# Mutating an antibody Fv against a plant protein kinase domain

The target is a sequence from a flowering plant protein that contains a protein kinase domain. The binding site is a largely helical surface, extended by loop residues, that mixes hydrophobic and charged side chains.

Target: MQLLVNRYTEKSDVFSFGMILGVLLTGKDPTQPFCVEGASGGSLGLWLKHLQQSGEAREALDESILGEEVEEDEMLMALRITIVCLSDFPADRPSSDELVHMLTQLHSF

Starting Fv: VH: EVQLVQSGAEVKKPGESLKISCKGSGYIFGDYFIGWVRQMPGKGLEWMGVISVSSSKTRYSPSFQGQVTISADKSISTAYLQWSSLKASDTAMYYCARVPFDFDKRGFSWYMDVWGKGTTVTVSS VL: QSVLTQPPSASGTPGQRVTISCSGSSSNIGRLSVYWYQQLPGTAPKLFIYRNNERPSGVPDRFSGSKSGTSASLAISGLRSEDEADYYCAATDDSGTLNVFGTGTKVTVL

Predicted starting complex, target first:
Amino acid sequence: MQLLVNRYTEKSDVFSFGMILGVLLTGKDPTQPFCVEGASGGSLGLWLKHLQQSGEAREALDESILGEEVEEDEMLMALRITIVCLSDFPADRPSSDELVHMLTQLHSF
Amino acid sequence: EVQLVQSGAEVKKPGESLKISCKGSGYIFGDYFIGWVRQMPGKGLEWMGVISVSSSKTRYSPSFQGQVTISADKSISTAYLQWSSLKASDTAMYYCARVPFDFDKRGFSWYMDVWGKGTTVTVSS
Amino acid sequence: QSVLTQPPSASGTPGQRVTISCSGSSSNIGRLSVYWYQQLPGTAPKLFIYRNNERPSGVPDRFSGSKSGTSASLAISGLRSEDEADYYCAATDDSGTLNVFGTGTKVTVL
């Protein structure tokens, strides 16, 4: 029981981190419905995943942060971290240690 | 079809400059990095460095920092490898290759998914 | 400087299994992903394994990758004459070089 509770808590914290990072990167209200494949009602995570898969990930970034060209690669990598954290299945989300490693790699870009 | 087309073989003398090219087609050039690899005659593969095509930011292997210049022109989907003064020890095969933005919970990976056919550079007096 | 160590050669007869070792460190194989390239004579390298054990489309499933600790391995089951090539491991490295290659292994089919 203790191990299962700890796993759920860790994966929920990673999801919450992904939501915070997603808001910072996109400037979008995460409670709004998103349009995915022409249908309204999608989540922030689903919308971002769709944009990544269609090669339109740059479209998701808040224009106010895009004025600094040097940071575009880091922001696209941060968007990748967001998408993985917002995975529907907890097993696809990074562990806390994996997330720290991904964030460390982000800073070396 | 995704392709990287490299410029033709070069025969040069020591002290001359050289700029070789790598043109991408069949994909969105700005969505990938381009990396460069040296292979000296009869030897293994050596990582030289990489460029983000979209930002023009470069990262070099410590062994090649200051020895070559990597650049790109996004408007014509082309990356370049350049020497200001060639040495005989620069005689090698030079490959360009595409690095996808592949970042998952295992971290970012610098693997090269598509390779050019290479440019032979010969430097002799 | 940073380099992954491989045996210089390996051999087998058709149908046998051949394994190629790749020895690294905690700054690369120990924490980060491993990938493998095949280089047929006179040609450019081709990606055969990425993310430790995944195959790109078109690579036969008789090629498999694994890692344990700071070492990785490529296995070729059902060896064929067309597998005669040089094989390079490579890894992402966080000690400042981003990427490192192995020394290469020539596979000979007897």

All structures and outcomes here are computed rather than measured. Residues are numbered sequentially along each chain, and antibody residues are labelled heavy or light. Each trial mutates the best design so far, called the incumbent.

## Trial 1: heavy K57Y + K105L

The heavy K57Y + K105L variant is predicted to perform far worse than the starting design. Originally, heavy K57 hydrogen-bonds to the backbone of target F109, and heavy K105 to that of target A91. Both amino groups disappear and no reliable binding pose emerges, but this trial cannot apportion the blame.

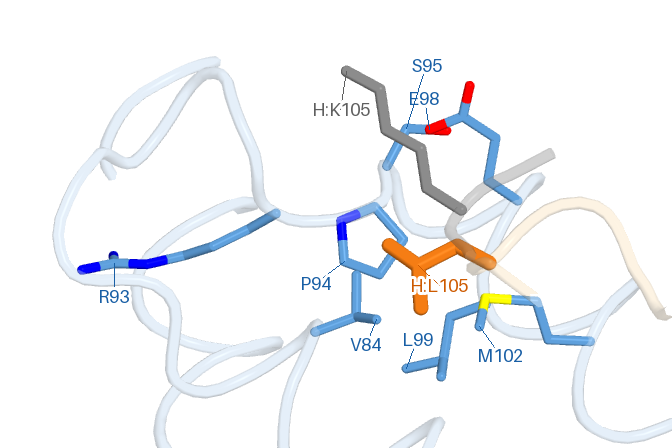
Heavy K105L is overlaid on the earlier pose near target P94 and E98, with the old side chain gray, the new one orange and target residues blue. Only one of the repeated predictions is pictured each time, with dashes for its possible hydrogen bonds; the description keeps to bonds found in a majority of the models.

## Trial 2: heavy D104V

Heavy D104V brings a large loss of predicted affinity. This CDR-H3 aspartate only grazes target V84 and M102, yet the valine variant cannot be placed with confidence. The contacts do not explain the loss; the aspartate may help shape the loop.

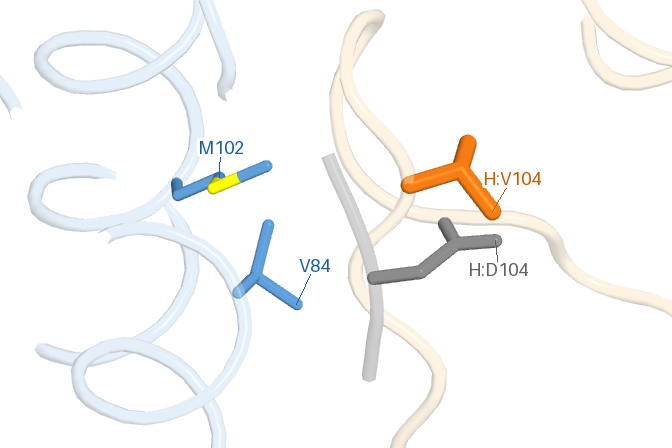
Heavy D104V is shown beside target V84 and M102.

## Trial 3: heavy F108Y

Heavy F108Y pushes predicted binding sharply downward. The CDR-H3 phenylalanine rests against target M77 and F109, while its backbone hydrogen-bonds to target Q105. Tyrosine adds only a hydroxyl but leaves no convincing pose, perhaps because these hydrophobic surroundings accommodate a polar group poorly.

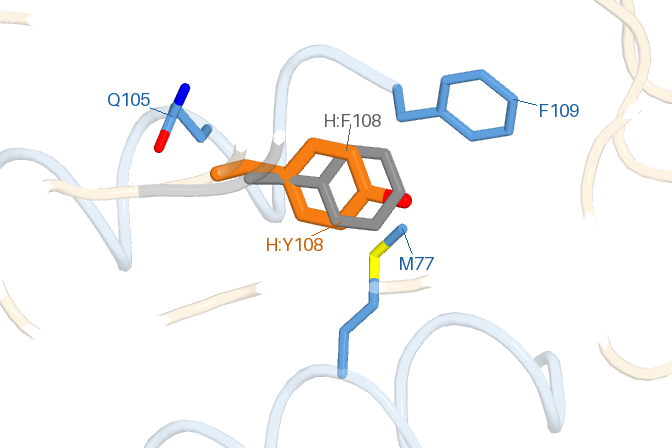
Heavy F108Y appears with target M77, Q105 and F109.

## Trial 4: light L32F + D94N

The binder is altered by light L32F + D94N, and its modelled grip loosens greatly. Beforehand, light L32 in CDR-L1 lies against target H101, which light D94 in CDR-L3 only brushes. The variant has no dependable pose. Added bulk, lost charge or both could be responsible.

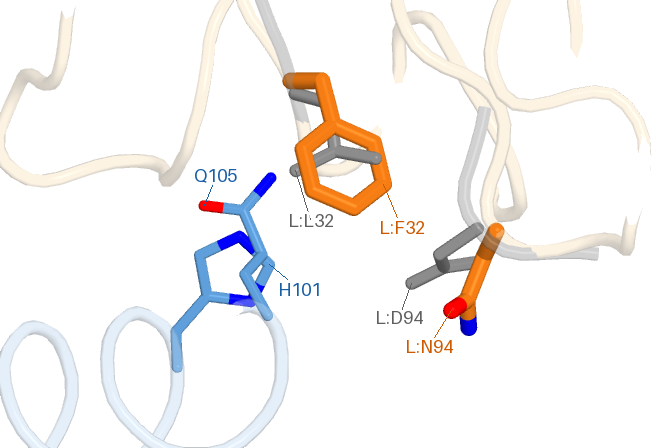
Light L32F + D94N is overlaid on the earlier pose near target H101 and Q105.

## Trial 5: heavy F33P + S52Y

When heavy F33P + S52Y is introduced, predicted binding improves greatly. In CDR-H1, heavy F33 lies against target M77 and F109, whereas proline makes no lasting contact. In CDR-H2, heavy position 52 trades a hydrogen bond to target D73 for packing against target F109.

CDR-H3 also adjusts: heavy F101 gains target F109, and heavy F103 leaves target M77, I81 and M102 for Q52 and V84. Removing one ring and adding another may let the aromatic side chains fit better around target F109, although neither mutation can be credited alone. This variant becomes the incumbent.

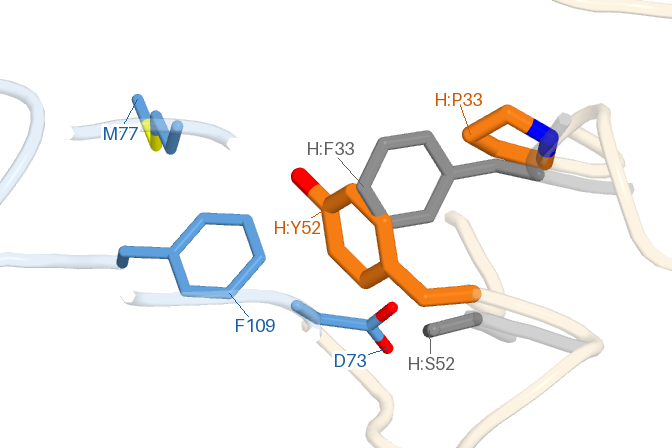
Heavy F33P + S52Y is shown with target D73, M77 and F109.

## Trial 6: light L32P

The predicted grip of the light L32P variant tightens. Proline keeps little of leucine's contact with target H101. Light D94 also loses a hydrogen bond to that histidine, and heavy F101 loses contact with target R80.

In exchange, the backbone of light G96 hydrogen-bonds to target Q105, and light T97 settles against target Q105 and S108. The benefit therefore seems indirect, arising from closer engagement of CDR-L3. The mutation is carried forward in the new incumbent.

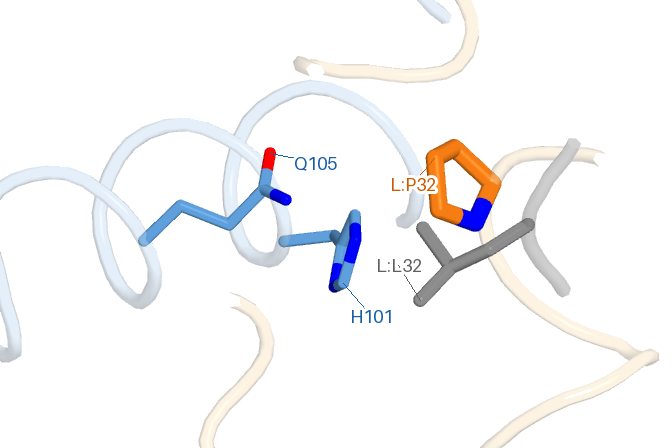
Light L32P appears beside target H101 and Q105.

## Trial 7: heavy K105L

The heavy K105L variant is predicted to perform far worse than the incumbent. This CDR-H3 lysine hydrogen-bonds to the backbone of target A91 and runs along target D92, R93 and P94. Leucine, now tested alone, gives no reliable pose, plausibly because its side chain cannot donate that bond.

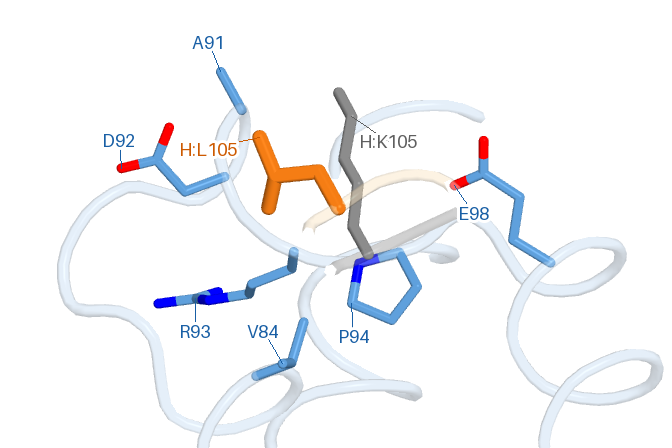
Heavy K105L is shown with target A91, D92, R93 and P94.

## Trial 8: heavy F108S

Heavy F108S causes a large loss of predicted affinity. In the incumbent, the phenylalanine nestles among target M77, R80, I81, M102 and Q105. Serine yields no credible pose and is probably too small and polar for this patch. Together with the tyrosine result, this suggests a need for nonpolar bulk.

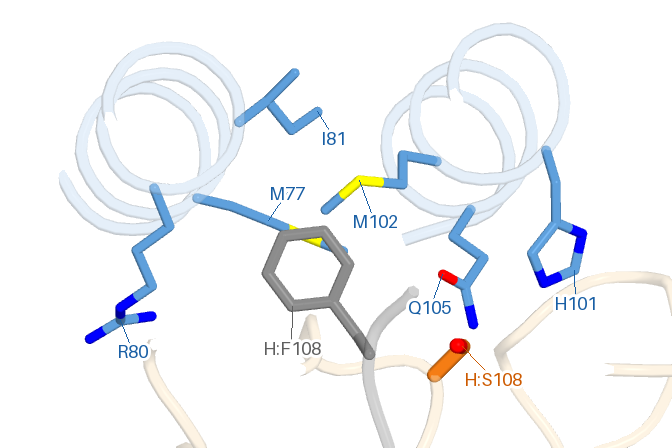
Heavy F108S is overlaid on the earlier pose among target M77, R80, I81, M102 and Q105.

## Trial 9: heavy G107N

Heavy G107N drives predicted binding steeply downward. The CDR-H3 glycine skims target H101, M102 and Q105, and with asparagine the pose becomes uncertain. Such faint contacts explain little, but there may be no room for a side chain, or the loop may need glycine's backbone freedom.

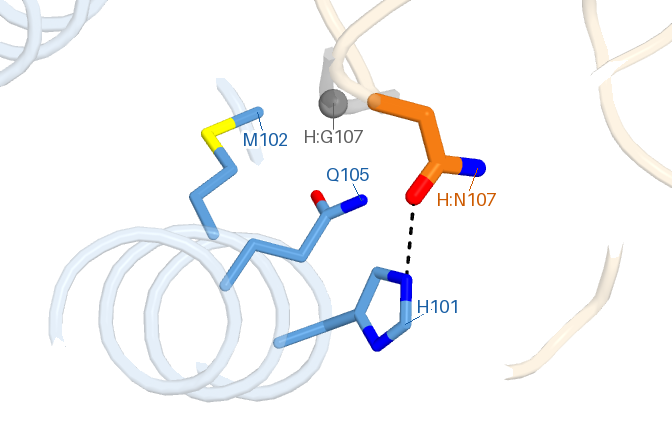
Heavy G107N appears with target H101, M102 and Q105.

## Trial 10: heavy F103W

The binder receives heavy F103W, and its modelled grip stays about as it was. Tryptophan keeps phenylalanine's contacts with target Q52 and R80 but loses target V84, while the backbone of heavy F101 gains a hydrogen bond to target R80. These changes appear to cancel, and the incumbent keeps phenylalanine.

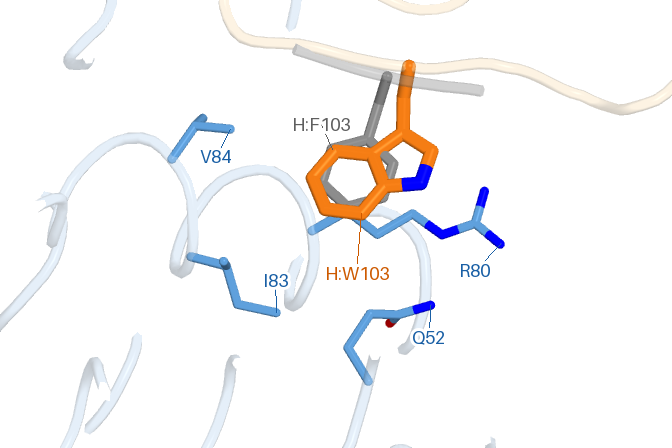
Heavy F103W is shown beside target Q52, R80 and V84.

## Trial 11: heavy Y52V

When heavy Y52V is introduced, predicted binding declines severely. Valine contacts target D73 instead of F109, and the pose shifts. Heavy R59 loses its hydrogen bond to the backbone of target F109, and heavy F103 moves from target Q52 and V84 back to M77 and I81. A new salt bridge from heavy D31 to target R58 does not compensate. The tyrosine thus seems to help hold the incumbent's arrangement.

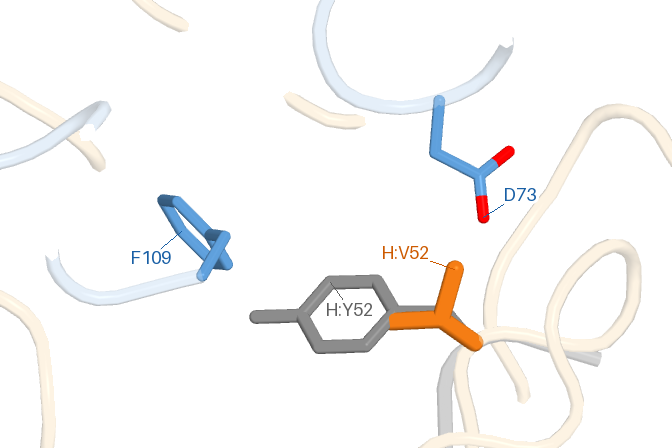
Heavy Y52V appears with target D73 and F109.

## Trial 12: heavy Y52N + light T97G

The predicted grip of the heavy Y52N + light T97G variant loosens greatly. Asparagine still touches target F109 and adds a hydrogen bond to its backbone, but glycine gives up threonine's packing against target Q105 and S108.

The pose shifts, breaking the hydrogen bonds from heavy R59 to target F109 and from light G96 to target Q105. New contacts of heavy V50 with target F109 and heavy F101 with target R80 evidently fall short. Either mutation could account for the loss.

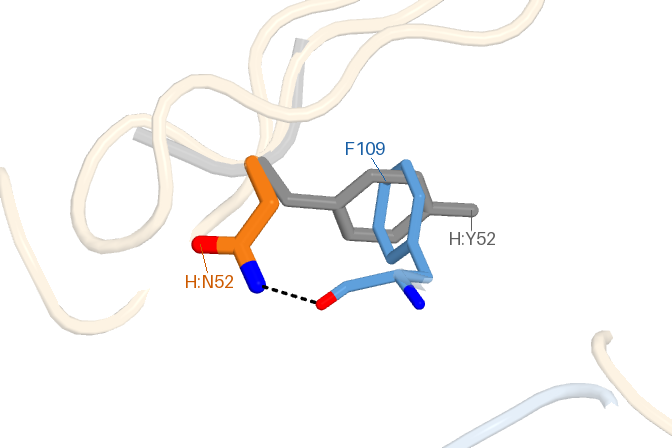
Heavy Y52N is shown near target F109, with the old binder overlaid on the new pose.

## Trial 13: heavy Y52M + K57L

The heavy Y52M + K57L variant is expected to bind far worse than the incumbent. Methionine preserves contact with target F109. Leucine, however, loses lysine's salt bridge to target E74 and its contact with target F109, and merely brushes target V70.

Elsewhere, light T97 loses target Q105, while heavy R59 and F101 gain packing against target F109 and R80, respectively. The missing salt bridge is a plausible cause, though it is not tested alone.

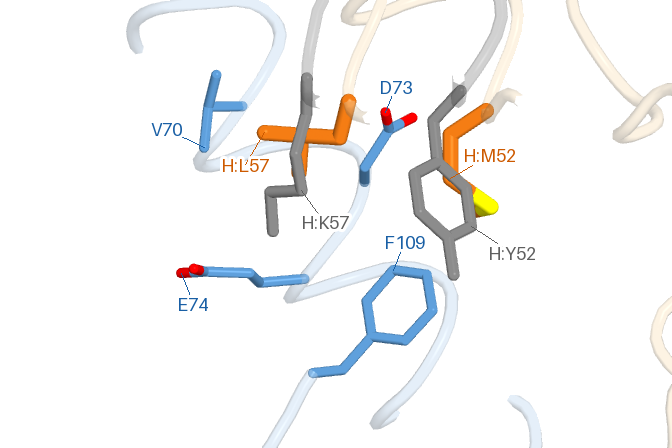
Heavy Y52M + K57L appears with target V70, D73, E74 and F109.

## Trial 14: heavy R106W + light R31L

Heavy R106W + light R31L produces a large drop in predicted affinity. Heavy R106 lightly touches target E98 and H101, and light R31 lies against the same histidine. The hydrophobic replacements leave no trustworthy pose. Losing positive charge near target E98 may matter, but the two effects cannot be separated.

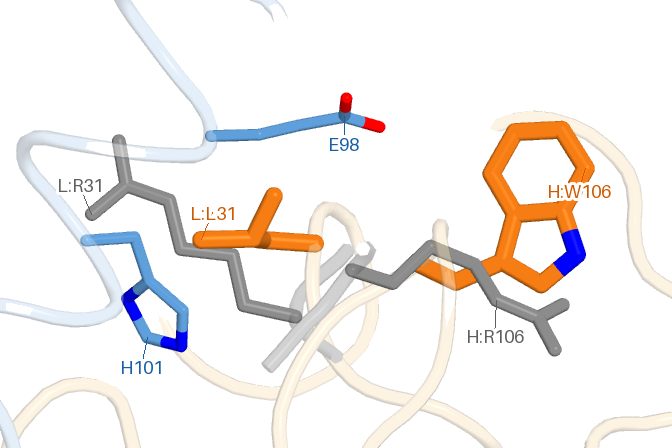
Heavy R106W + light R31L is overlaid on the earlier pose near target E98 and H101.

## Trial 15: heavy K105N

Heavy K105N sends predicted binding sharply downward. Lysine's bond to target A91 and its packing along target D92 to P94 give way to an uncertain pose. Asparagine can donate hydrogen bonds but, like leucine, is shorter and uncharged, which suggests that reach, charge or both matter here.

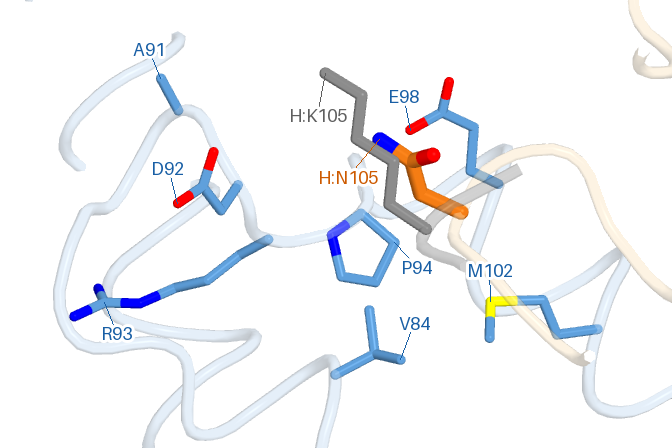
Heavy K105N is shown with target A91, D92, R93, P94 and E98.

## Trial 16: heavy W110F

The binder is altered by heavy W110F, and its modelled grip weakens greatly. The CDR-H3 tryptophan presses against target F109, whereas phenylalanine only grazes target Q105. Light T97 also loses its contact with that glutamine. The smaller ring apparently cannot span the same distance.

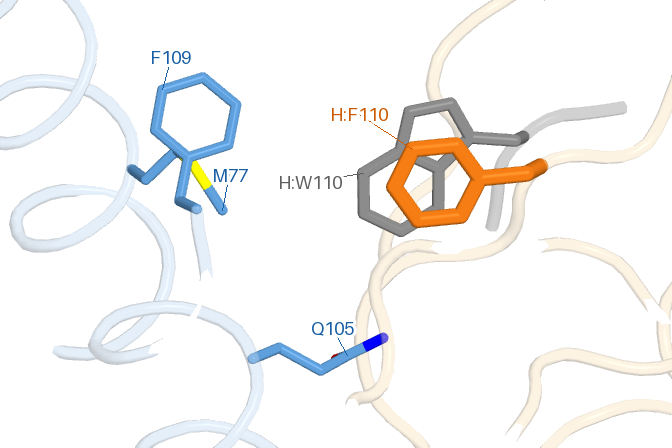
Heavy W110F appears beside target M77, Q105 and F109.

## The resulting design: heavy F33P + S52Y + light L32P

The best design is the incumbent from trial 6. Its interface is modelled with confidence, and it is predicted to bind far better than the starting Fv.

Final Fv: VH: EVQLVQSGAEVKKPGESLKISCKGSGYIFGDYPIGWVRQMPGKGLEWMGVIYVSSSKTRYSPSFQGQVTISADKSISTAYLQWSSLKASDTAMYYCARVPFDFDKRGFSWYMDVWGKGTTVTVSS VL: QSVLTQPPSASGTPGQRVTISCSGSSSNIGRPSVYWYQQLPGTAPKLFIYRNNERPSGVPDRFSGSKSGTSASLAISGLRSEDEADYYCAATDDSGTLNVFGTGTKVTVL

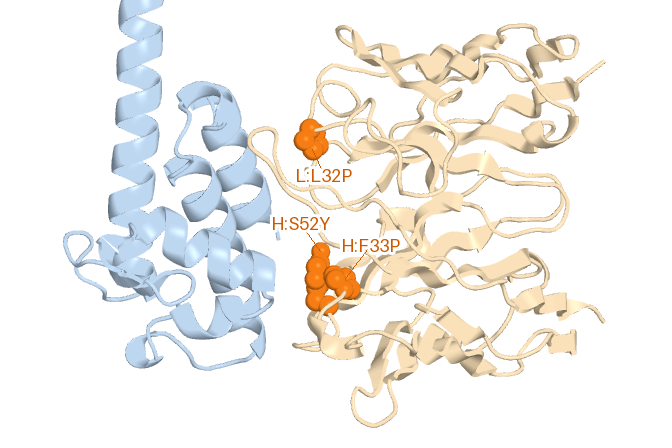
The whole complex shows the target in pale blue and the binder in pale orange, with heavy P33, heavy Y52 and light P32 as orange spheres.

## What this target wants from a binder

The predictions favor an aromatic core. Heavy Y52, F101 and W110 gather around target F109, while heavy F108 covers the patch around target M77, I81 and M102. Heavy position 103 accepts either phenylalanine or tryptophan.

Polar contacts surround this core. Heavy S54 and S55 hydrogen-bond to target D73, and heavy K57 pairs with target E74. The long, basic side chains of heavy R59 and K105 reach the target backbone at F109 and A91. Light R31 meets target H101, and light G96 and T97 engage target Q105. The favored design carries prolines at heavy 33 and light 32, although they make little direct contact.

The predictions argue against shrinking the rings at heavy 52 and 110, putting a polar side chain at heavy 108, replacing heavy K105 with a shorter neutral residue, or stripping positive charge from the rim. They also caution against changing heavy D104 or G107 merely because these residues scarcely touch the target.